# Substitutions in a nanobody against a yippee-like protein

The target was a yippee-like protein from Nosematidae, possibly a single domain of it: MTQQILRNPFVVQCKACNFIICDSFSLLDYKNNLLIFSSVASTVTIDSNKHTDSDTVYSIIRCKCSNMVGRKYFTTNVDMNGYSGMYFINKECVYSYMLGGNSGCKNVTLHDVAEDVEKLQKLCLYLYKKINNGK

The starting binder was a nanobody (VHH): QVQLQESGGGLVQAGGSLRLSCAASGSEAHDGLLGWYRQAPGKQRELLASIDYSENPHYADSVKDRFTISRDNAKNTVYLQINSLKPEDTAVYYCNSKFAQKEEIANEYWGQGTQVTVSS

This is the structural model for those sequences.
């Protein structure tokens, strides 16, 4: 019998294409406009090029659609409080979508339905992969 | 609508240990990201540890050898075991919960804090 009851989980989707970037299971912190995650979805890519800013070194994190969504820091400063190696997602580049919450929308267009279907299809593929755990 | 209540603080001798607990209650308490912070007088509040819903911990470098965070998702409770306490660990320790609601991450909750005092 599972002991875990998951209520109000959320996924983080690219604003440009709705692909899943990560989910609430991996969220470590939230500060300013940044979300800090321990892992990201397998479709997310990390640029091979590294950038150096005074006391930090990072690579750009991109969605499957190539849109920039954040940074992976390899060397962090004091303000990052030891989150070296973690994934810093820019809140402004993503939507957070709460699973199971869609009550109250009364005037729905065909476009709205198409968008919701696409979001659900992508979510279903993501969940299928997690359940099968790389099968 | 999340209430956080810390407990387990108090006065302890240097080299001693304490276990802090934080119970989360309310309609959204189950799904929160949980963390522990502290604030010494005249200093900024600092993150000590956080733990994701899959129970993977993360620690600030300054405490990673001495502090252990854990969570019990069934009880909506997070724990911080603090060992080898030093006088500089004296501070108010705060529990924190963060979570998204709808299409934004906006909800953050803090407990009232529990005092930890380490005597030399």
């Amino acid at each position: 019998m599972t002991q875990q009851i998951l209520r109000n989980p959320f996924v983080v989707q690219c604003k440009a294409c709705n692909f899943i970037i990560c989910d609430s299971f991996s969220l470590l912190d939230y500060k300013n406009n940044l979300l800090i995650f321990s892992s990201v979805a397998s479709t997310v890519t990390i640029d091979s090029n590294k950038h150096t800013d005074s006391d930090t070194v990072y690579s750009i994190i991109r969605c499957k659609c190539s849109n920039m969504v954040g940074r992976k820091y390899f060397t962090t400063n004091v303000d990052m409080n030891g989150y070296s190696g973690m994934y810093f997602i820019n809140k402004e580049c993503v939507y957070s979508y709460m699973l199971g919450g869609n009550s109250g929308c009364k005037n729905v267009t065909l476009h709205d339905v198409a968008e919701d279907v696409e979001k659900l299809q992508k979510l279903c593929l993501y969940l299928y992969k997690k359940i099968n755990n790389g099968k | 609508q999340v209430q956080l209540q810390e407990s387990g603080g108090g006065l302890v001798q240097a080299g001693g240990s304490l276990r802090l607990s934080c119970a989360a209650s309310g309609s959204e308490a189950h799904d929160g990201l949980l963390g522990w912070y502290r604030q010494a007088p005249g200093k900024q509040r600092e993150l000590l540890a956080s733990i994701d819903y899959s129970e993977n911990p993360h620690y600030a470098d300054s405490v990673k050898d001495r502090f252990t965070i854990s969570r019990d998702n069934a009880k909506n409770t997070v724990y911080l075991q603090i060992n080898s306490l030093k006088p500089e660990d004296t501070a108010v320790y705060y529990c924190n919960s963060k979570f998204a609601q709808k299409e934004e991450i906006a909800n953050e909750y803090w407990g009232q804090g529990t005092q930890v005092t380490v005597s030399s």

The target site combined loops around Leu6 to Asn8, Phe25 to Leu27 and Tyr83 with strand residues including Phe10, Leu28 to Tyr30, Leu35 and Ser96. Numbering runs sequentially along each chain, without an antibody scheme. All structures and effects described here were computed, and none was confirmed by experiment.

Mutant 1. The binder received threonine in place of Asp52 in CDR2 and phenylalanine in place of Lys102 in CDR3. Asp52 had rested against the target's Phe25 and Ser26 and hydrogen-bonded to Ser38, while Lys102 had grazed target residues 96 to 98. Predicted affinity decreased relative to the start. No reliable pose emerged, and the two substitutions' effects could not be separated.

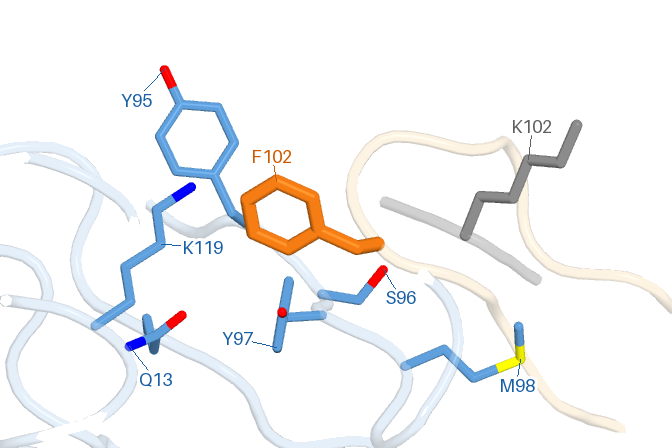
Phenylalanine (orange) in place of Lys102 (gray), overlaid on the earlier pose, with target residues including Ser96, Tyr97 and Met98 in blue. Dashes in these pictures mark polar contacts in a single prediction; the discussion ignores those that don't recur across predictions.

Mutant 2. Leucine went in place of Asp52, the partner of the target's Phe25, Ser26 and Ser38. Given this substitution, the binder was expected to bind worse. Its placement was uncertain, but leucine cannot hydrogen-bond through its side chain, so losing the Ser38 link was a plausible cause.

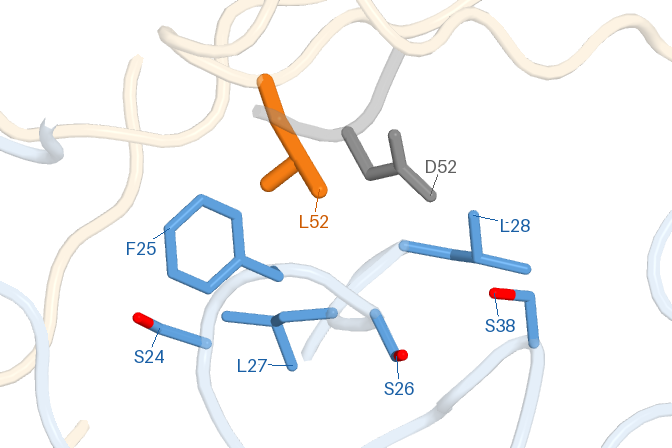
Leucine in place of Asp52, near target Phe25, Ser26 and Ser38.

Mutant 3. Methionine went in place of Ile105, a CDR3 residue lying against the target's Tyr30, Leu35 and Ser96. In this variant, the modelled interaction was weakened. There was no dependable pose, though flexible methionine may have fitted less well than the stiffer, branched isoleucine.

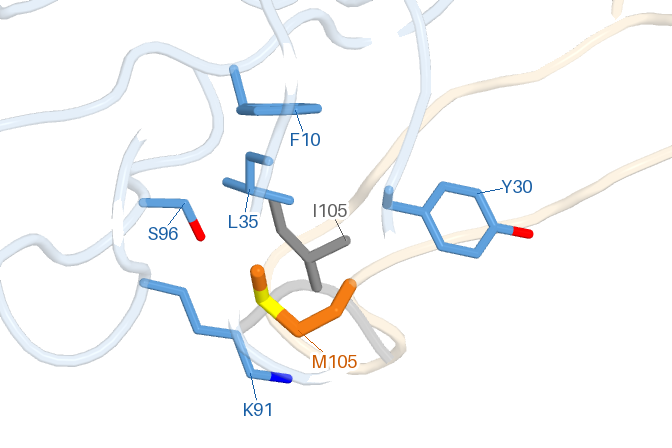
Methionine in place of Ile105, near target Tyr30, Leu35 and Ser96.

Mutant 4. CDR2 received asparagine in place of Tyr53, which had touched the target's Leu6 and Phe25 and hydrogen-bonded to its Ile5 backbone. Computed affinity fell below that of the running best, still the starting design. The new contacts were uncertain, but a small polar residue would probably cover those hydrophobic neighbours poorly.

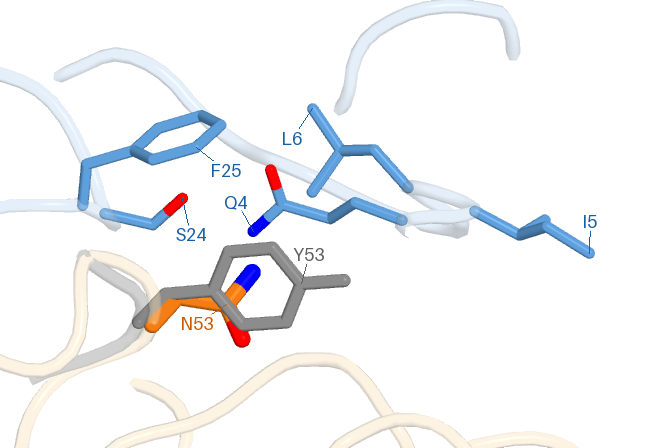
Asparagine in place of Tyr53, overlaid on the earlier pose near target Ile5, Leu6 and Phe25.

Mutant 5. Asparagine went in place of Gly32 in CDR1, and alanine in place of Lys102. The glycine had made no lasting target contact, and the lysine only glancing ones. With this pair, the binder was predicted to bind far better, and it became the running best. Ala102 met the target's Phe10 and hydrogen-bonded through its backbone to Ser96, while binder Ser54 gained a backbone bond to target Phe25. The smaller alanine may have let CDR3 settle closer, though Asn32, still without a steady partner, could have helped by shaping CDR1.

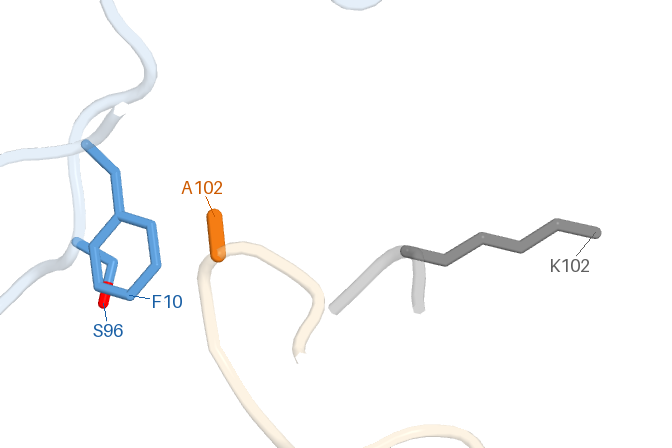
Alanine in place of Lys102 near target Phe10 and Ser96, with the old binder overlaid on the new pose.

Mutant 6. Glutamine went in place of Asp52, and asparagine in place of Lys98 in CDR3. Asp52 had contacted the target's Phe25, Ser26, Leu28 and Ser38, and Lys98 had formed a salt bridge with its Asp29. The predicted interaction was greatly weakened, with no trustworthy pose. Neutral asparagine could not keep the salt bridge, and glutamine may have been too long for position 52.

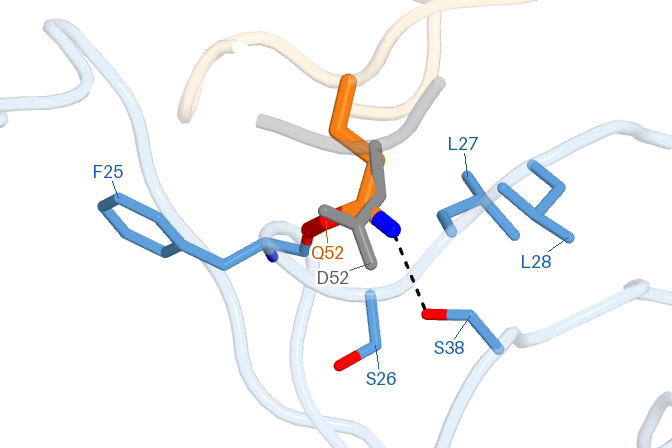
Glutamine in place of Asp52, near target Phe25, Ser26, Leu28 and Ser38.

Mutant 7. The binder took glutamate in place of Asp31 in CDR1 and isoleucine in place of Glu103 in CDR3. Asp31 had touched the target's Leu6 and Arg7 and hydrogen-bonded to the backbone of Arg7 and Asn8; Glu103 had skimmed target Lys91 and Ser96. Predicted affinity decreased against the running best. Yet Glu31 kept those bonds and Ile103 reached the target's Leu35 and Ser96, so the contacts did not explain the loss.

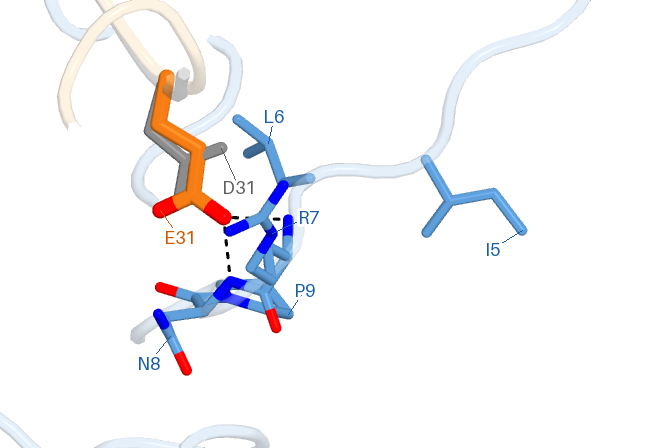
Glutamate in place of Asp31, near target Leu6, Arg7 and Asn8.

Mutant 8. Isoleucine went in place of Asp31 and asparagine in place of Asp52, changing the partners of the target's Arg7 loop and Ser38, respectively. So altered, the binder was expected to bind far worse. It could not be placed reliably. Isoleucine lacks side-chain hydrogen bonds and asparagine lacks aspartate's charge, and either difference might have mattered.

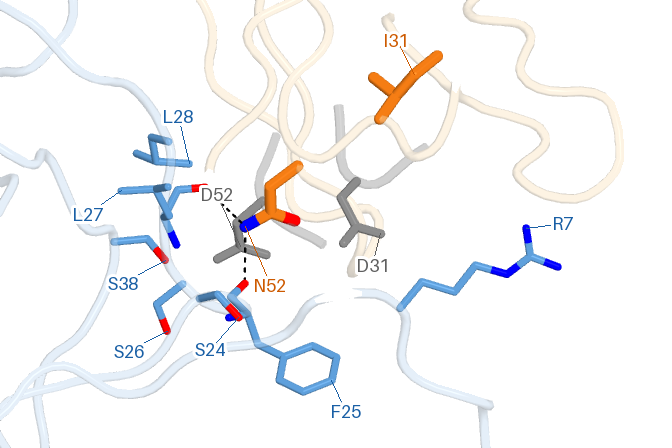
Isoleucine in place of Asp31 and asparagine in place of Asp52, with target Arg7, Phe25, Ser26 and Ser38.

Mutant 9. Asparagine went in place of His58 in CDR2, and phenylalanine in place of Glu104 in CDR3. His58 had lain against the target's Leu28, Tyr83 and Met86 and hydrogen-bonded to its Gly82 backbone, whereas Glu104 had only brushed target Lys91. The modelled interaction was strengthened, and both substitutions were carried forward. Asn58 kept the histidine's contacts, while Phe104 nestled among the target's Val12, Leu35, Lys91, Val94 and Ser96. Covering that largely nonpolar patch seemed a reasonable explanation, although neither substitution was tested alone.

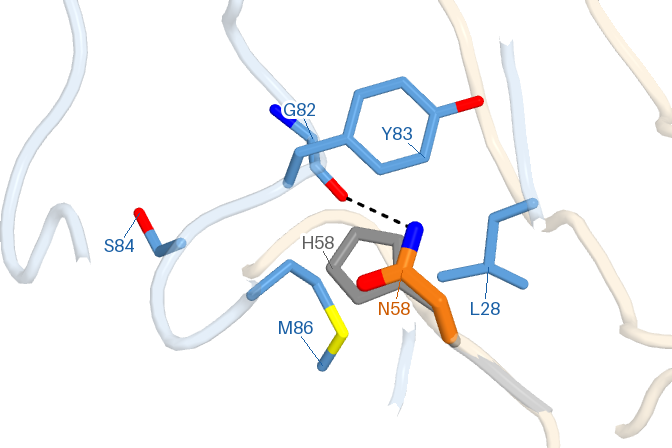
Asparagine in place of His58, near target Leu28, Gly82, Tyr83 and Met86.

Mutant 10. CDR3 received glutamine in place of Ala106, which had no consistent target contact. Computed affinity increased, making this the running best. Gln106 itself only grazed the target's Tyr30, but binder Phe99 gained a backbone hydrogen bond to that residue, and Phe104 exchanged target Val94 and Ser96 for Phe10. The benefit may therefore have come indirectly, through a shift in the loop.

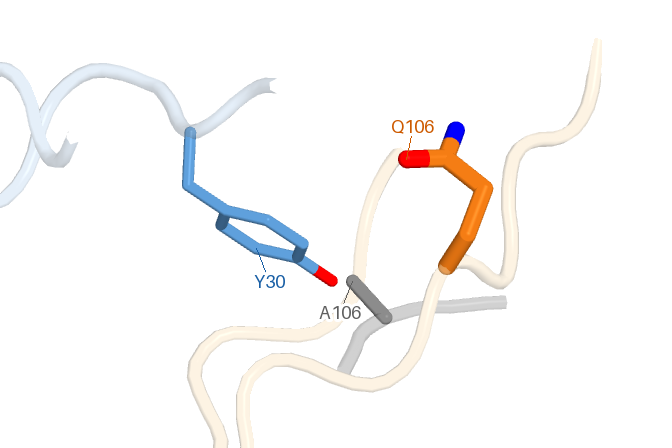
Glutamine in place of Ala106, near target Tyr30.

Mutant 11. Valine went in place of both Tyr53 and CDR3's Ala100. Tyr53 had touched the target's Leu6 and Phe25, sharing a backbone hydrogen bond with the latter; Ala100 had made faint contacts around target Phe10 and Leu27. Given both valines, the binder was predicted to bind far worse. Val100 engaged the target's Phe10, Leu27 and Tyr30, but Val53 kept only Leu6, and binder Asp52 also lost Phe25. A looser hold on Phe25 perhaps outweighed the added CDR3 packing.

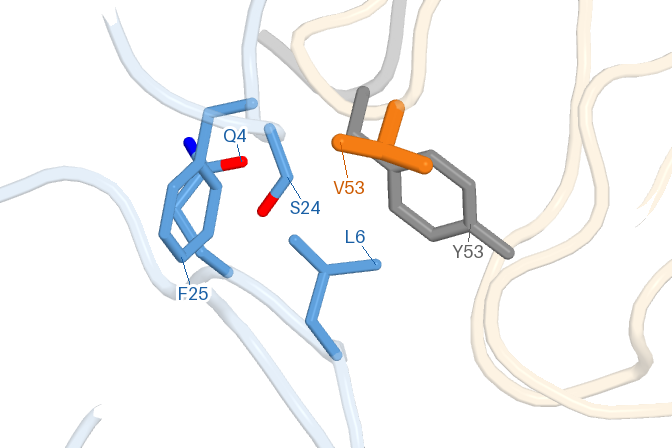
Valine in place of Tyr53, near target Leu6 and Phe25.

Mutant 12. Isoleucine alone went in place of Asp31, which had hydrogen-bonded to the target's Arg7 and Asn8 backbone and the Asn8 side chain. In this variant, the computed interaction was greatly weakened. Ile31 found no stable contact, suggesting that this target loop needed a hydrogen-bond acceptor that a hydrocarbon side chain could not supply.

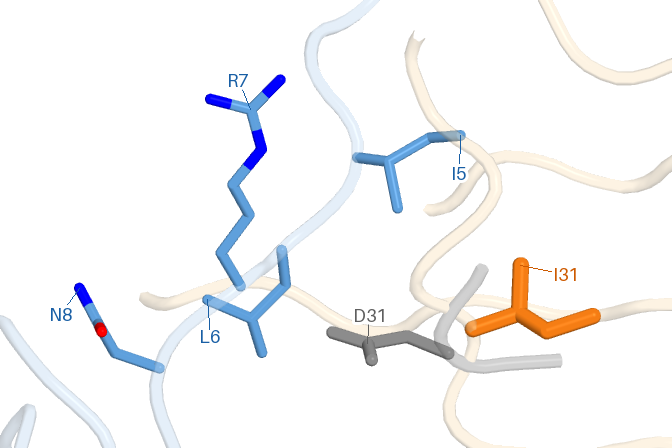
Isoleucine in place of Asp31, near target Leu6, Arg7 and Asn8.

Mutant 13. Arginine went in place of Tyr53, and glutamine in place of Phe104. The tyrosine had covered the target's Leu6 and Phe25, and the phenylalanine its Phe10, Leu27, Tyr30, Leu35 and Lys91. Predicted affinity dropped relative to the running best. Arg53 retained the tyrosine's contacts, while Gln104 held none steadily. Lost hydrophobic packing was a likely contributor, though the arginine may have carried its own cost.

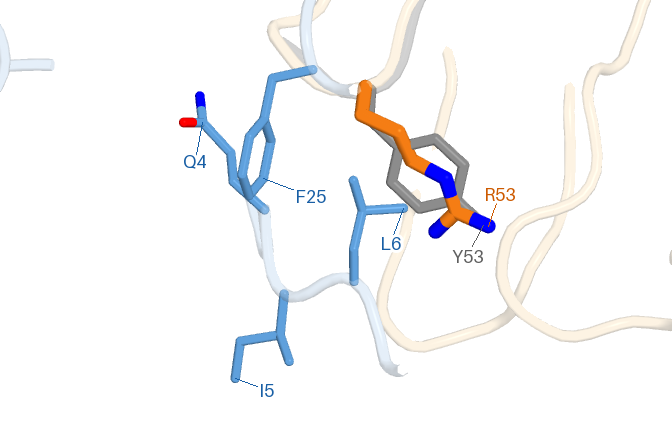
Arginine in place of Tyr53, near target Leu6 and Phe25.

Mutant 14. Tyrosine went in place of Asp52, the partner of target Ser38, and asparagine in place of Ile105, whose backbone had bonded to target Tyr30. With these substitutions, the binder was expected to bind far worse. Tyr52 lay against the target's Leu6, Ser24 and Leu27 without the Ser38 bond, and neighbouring Tyr53 lost its backbone bond to Phe25. Asn105 merely brushed target Lys91. The bulky ring may have displaced CDR2, but both loops had lost bonds.

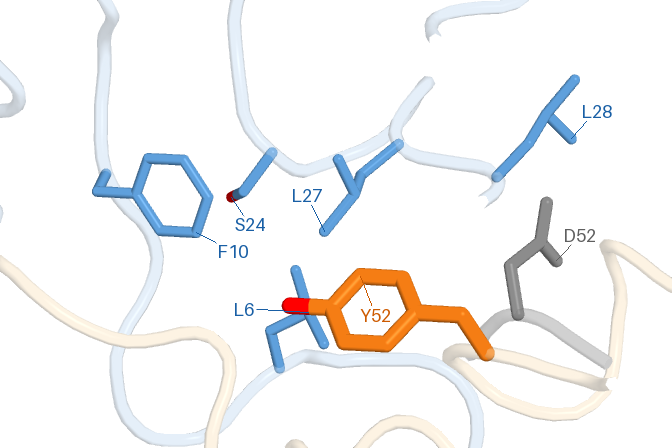
Tyrosine in place of Asp52 near target Leu6, Ser24 and Leu27, with the old binder overlaid on the new pose.

Mutant 15. Glycine went in place of CDR2's Ser54, and tyrosine in place of Ala102. Their backbones had bonded to the target's Phe25 and Ser96, respectively, and Ala102 had touched its Phe10. The modelled interaction was greatly weakened. Those contacts all survived and Tyr102 added target Met98, leaving the loss unexplained. Extra flexibility at 54 or crowding at 102 were possibilities.

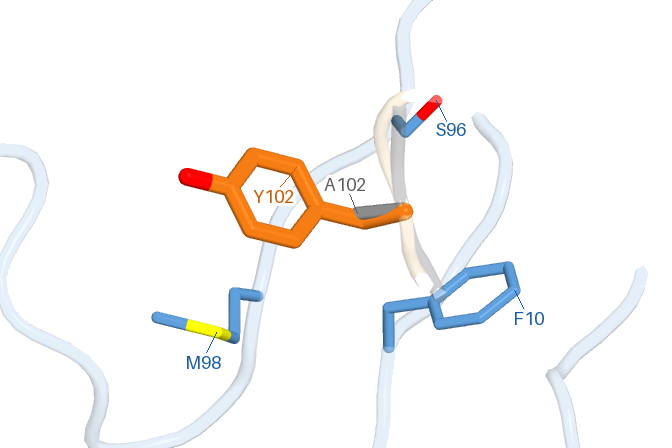
Tyrosine in place of Ala102, near target Phe10, Ser96 and Met98.

Mutant 16. Leucine went in place of Tyr53, beside the target's Leu6 and Phe25. With the running best as reference, predicted affinity decreased. Leu53 kept both contacts and the backbone bond, so no lost partner accounted for this. Tyrosine's broad, flat ring may simply have fitted the surface more closely.

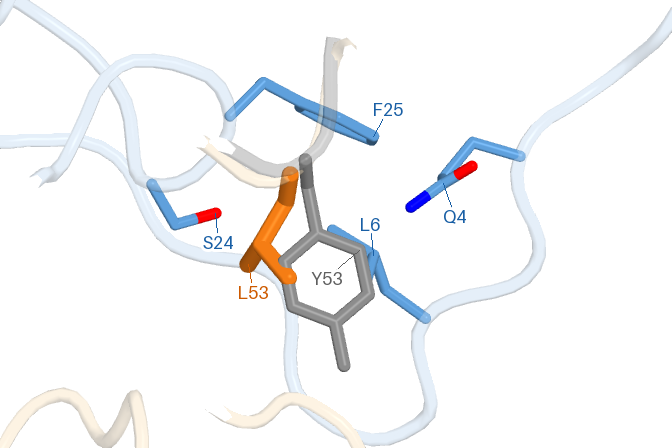
Leucine in place of Tyr53, near target Leu6 and Phe25.

The best design overall was mutant 10, predicted to bind far better than the start and with a confidently modelled interface. It carried asparagine in place of both Gly32 and His58, alanine in place of Lys102, phenylalanine in place of Glu104 and glutamine in place of Ala106.

Its sequence was: QVQLQESGGGLVQAGGSLRLSCAASGSEAHDNLLGWYRQAPGKQRELLASIDYSENPNYADSVKDRFTISRDNAKNTVYLQINSLKPEDTAVYYCNSKFAQAEFIQNEYWGQGTQVTVSS

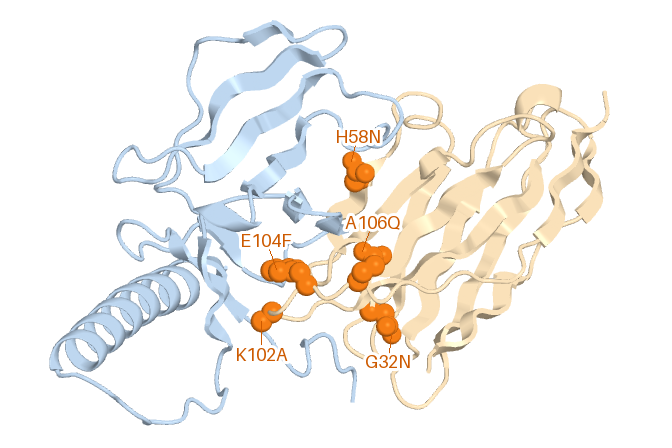
The final complex, with the target pale blue, the binder pale orange and the side chains that differ from the start as orange spheres.

For this target, the predictions favored polar anchors alongside aromatic packing. The binder's anchors were Asp31 against target Arg7 and Asn8, Asp52 against Ser38, and Lys98 against Asp29. Its key rings were Tyr53 over target Leu6 and Phe25, and Phe104 in the patch around Phe10, Tyr30 and Leu35. The favored design also had a small alanine at 102 and asparagine at 58 beside target Tyr83, each introduced as part of a pair, and glutamine at 106, which helped on its own.

The predictions argued against a hydrophobic residue at binder position 31 and against replacing Asp52 or Tyr53, since every mutant that did so fared worse. Paired substitutions also cautioned, less directly, against bulk at 102, a polar residue at 104 and removing the charge at 98. Extra contacts alone did not ensure better predicted binding: the designs that improved all left the anchors in place.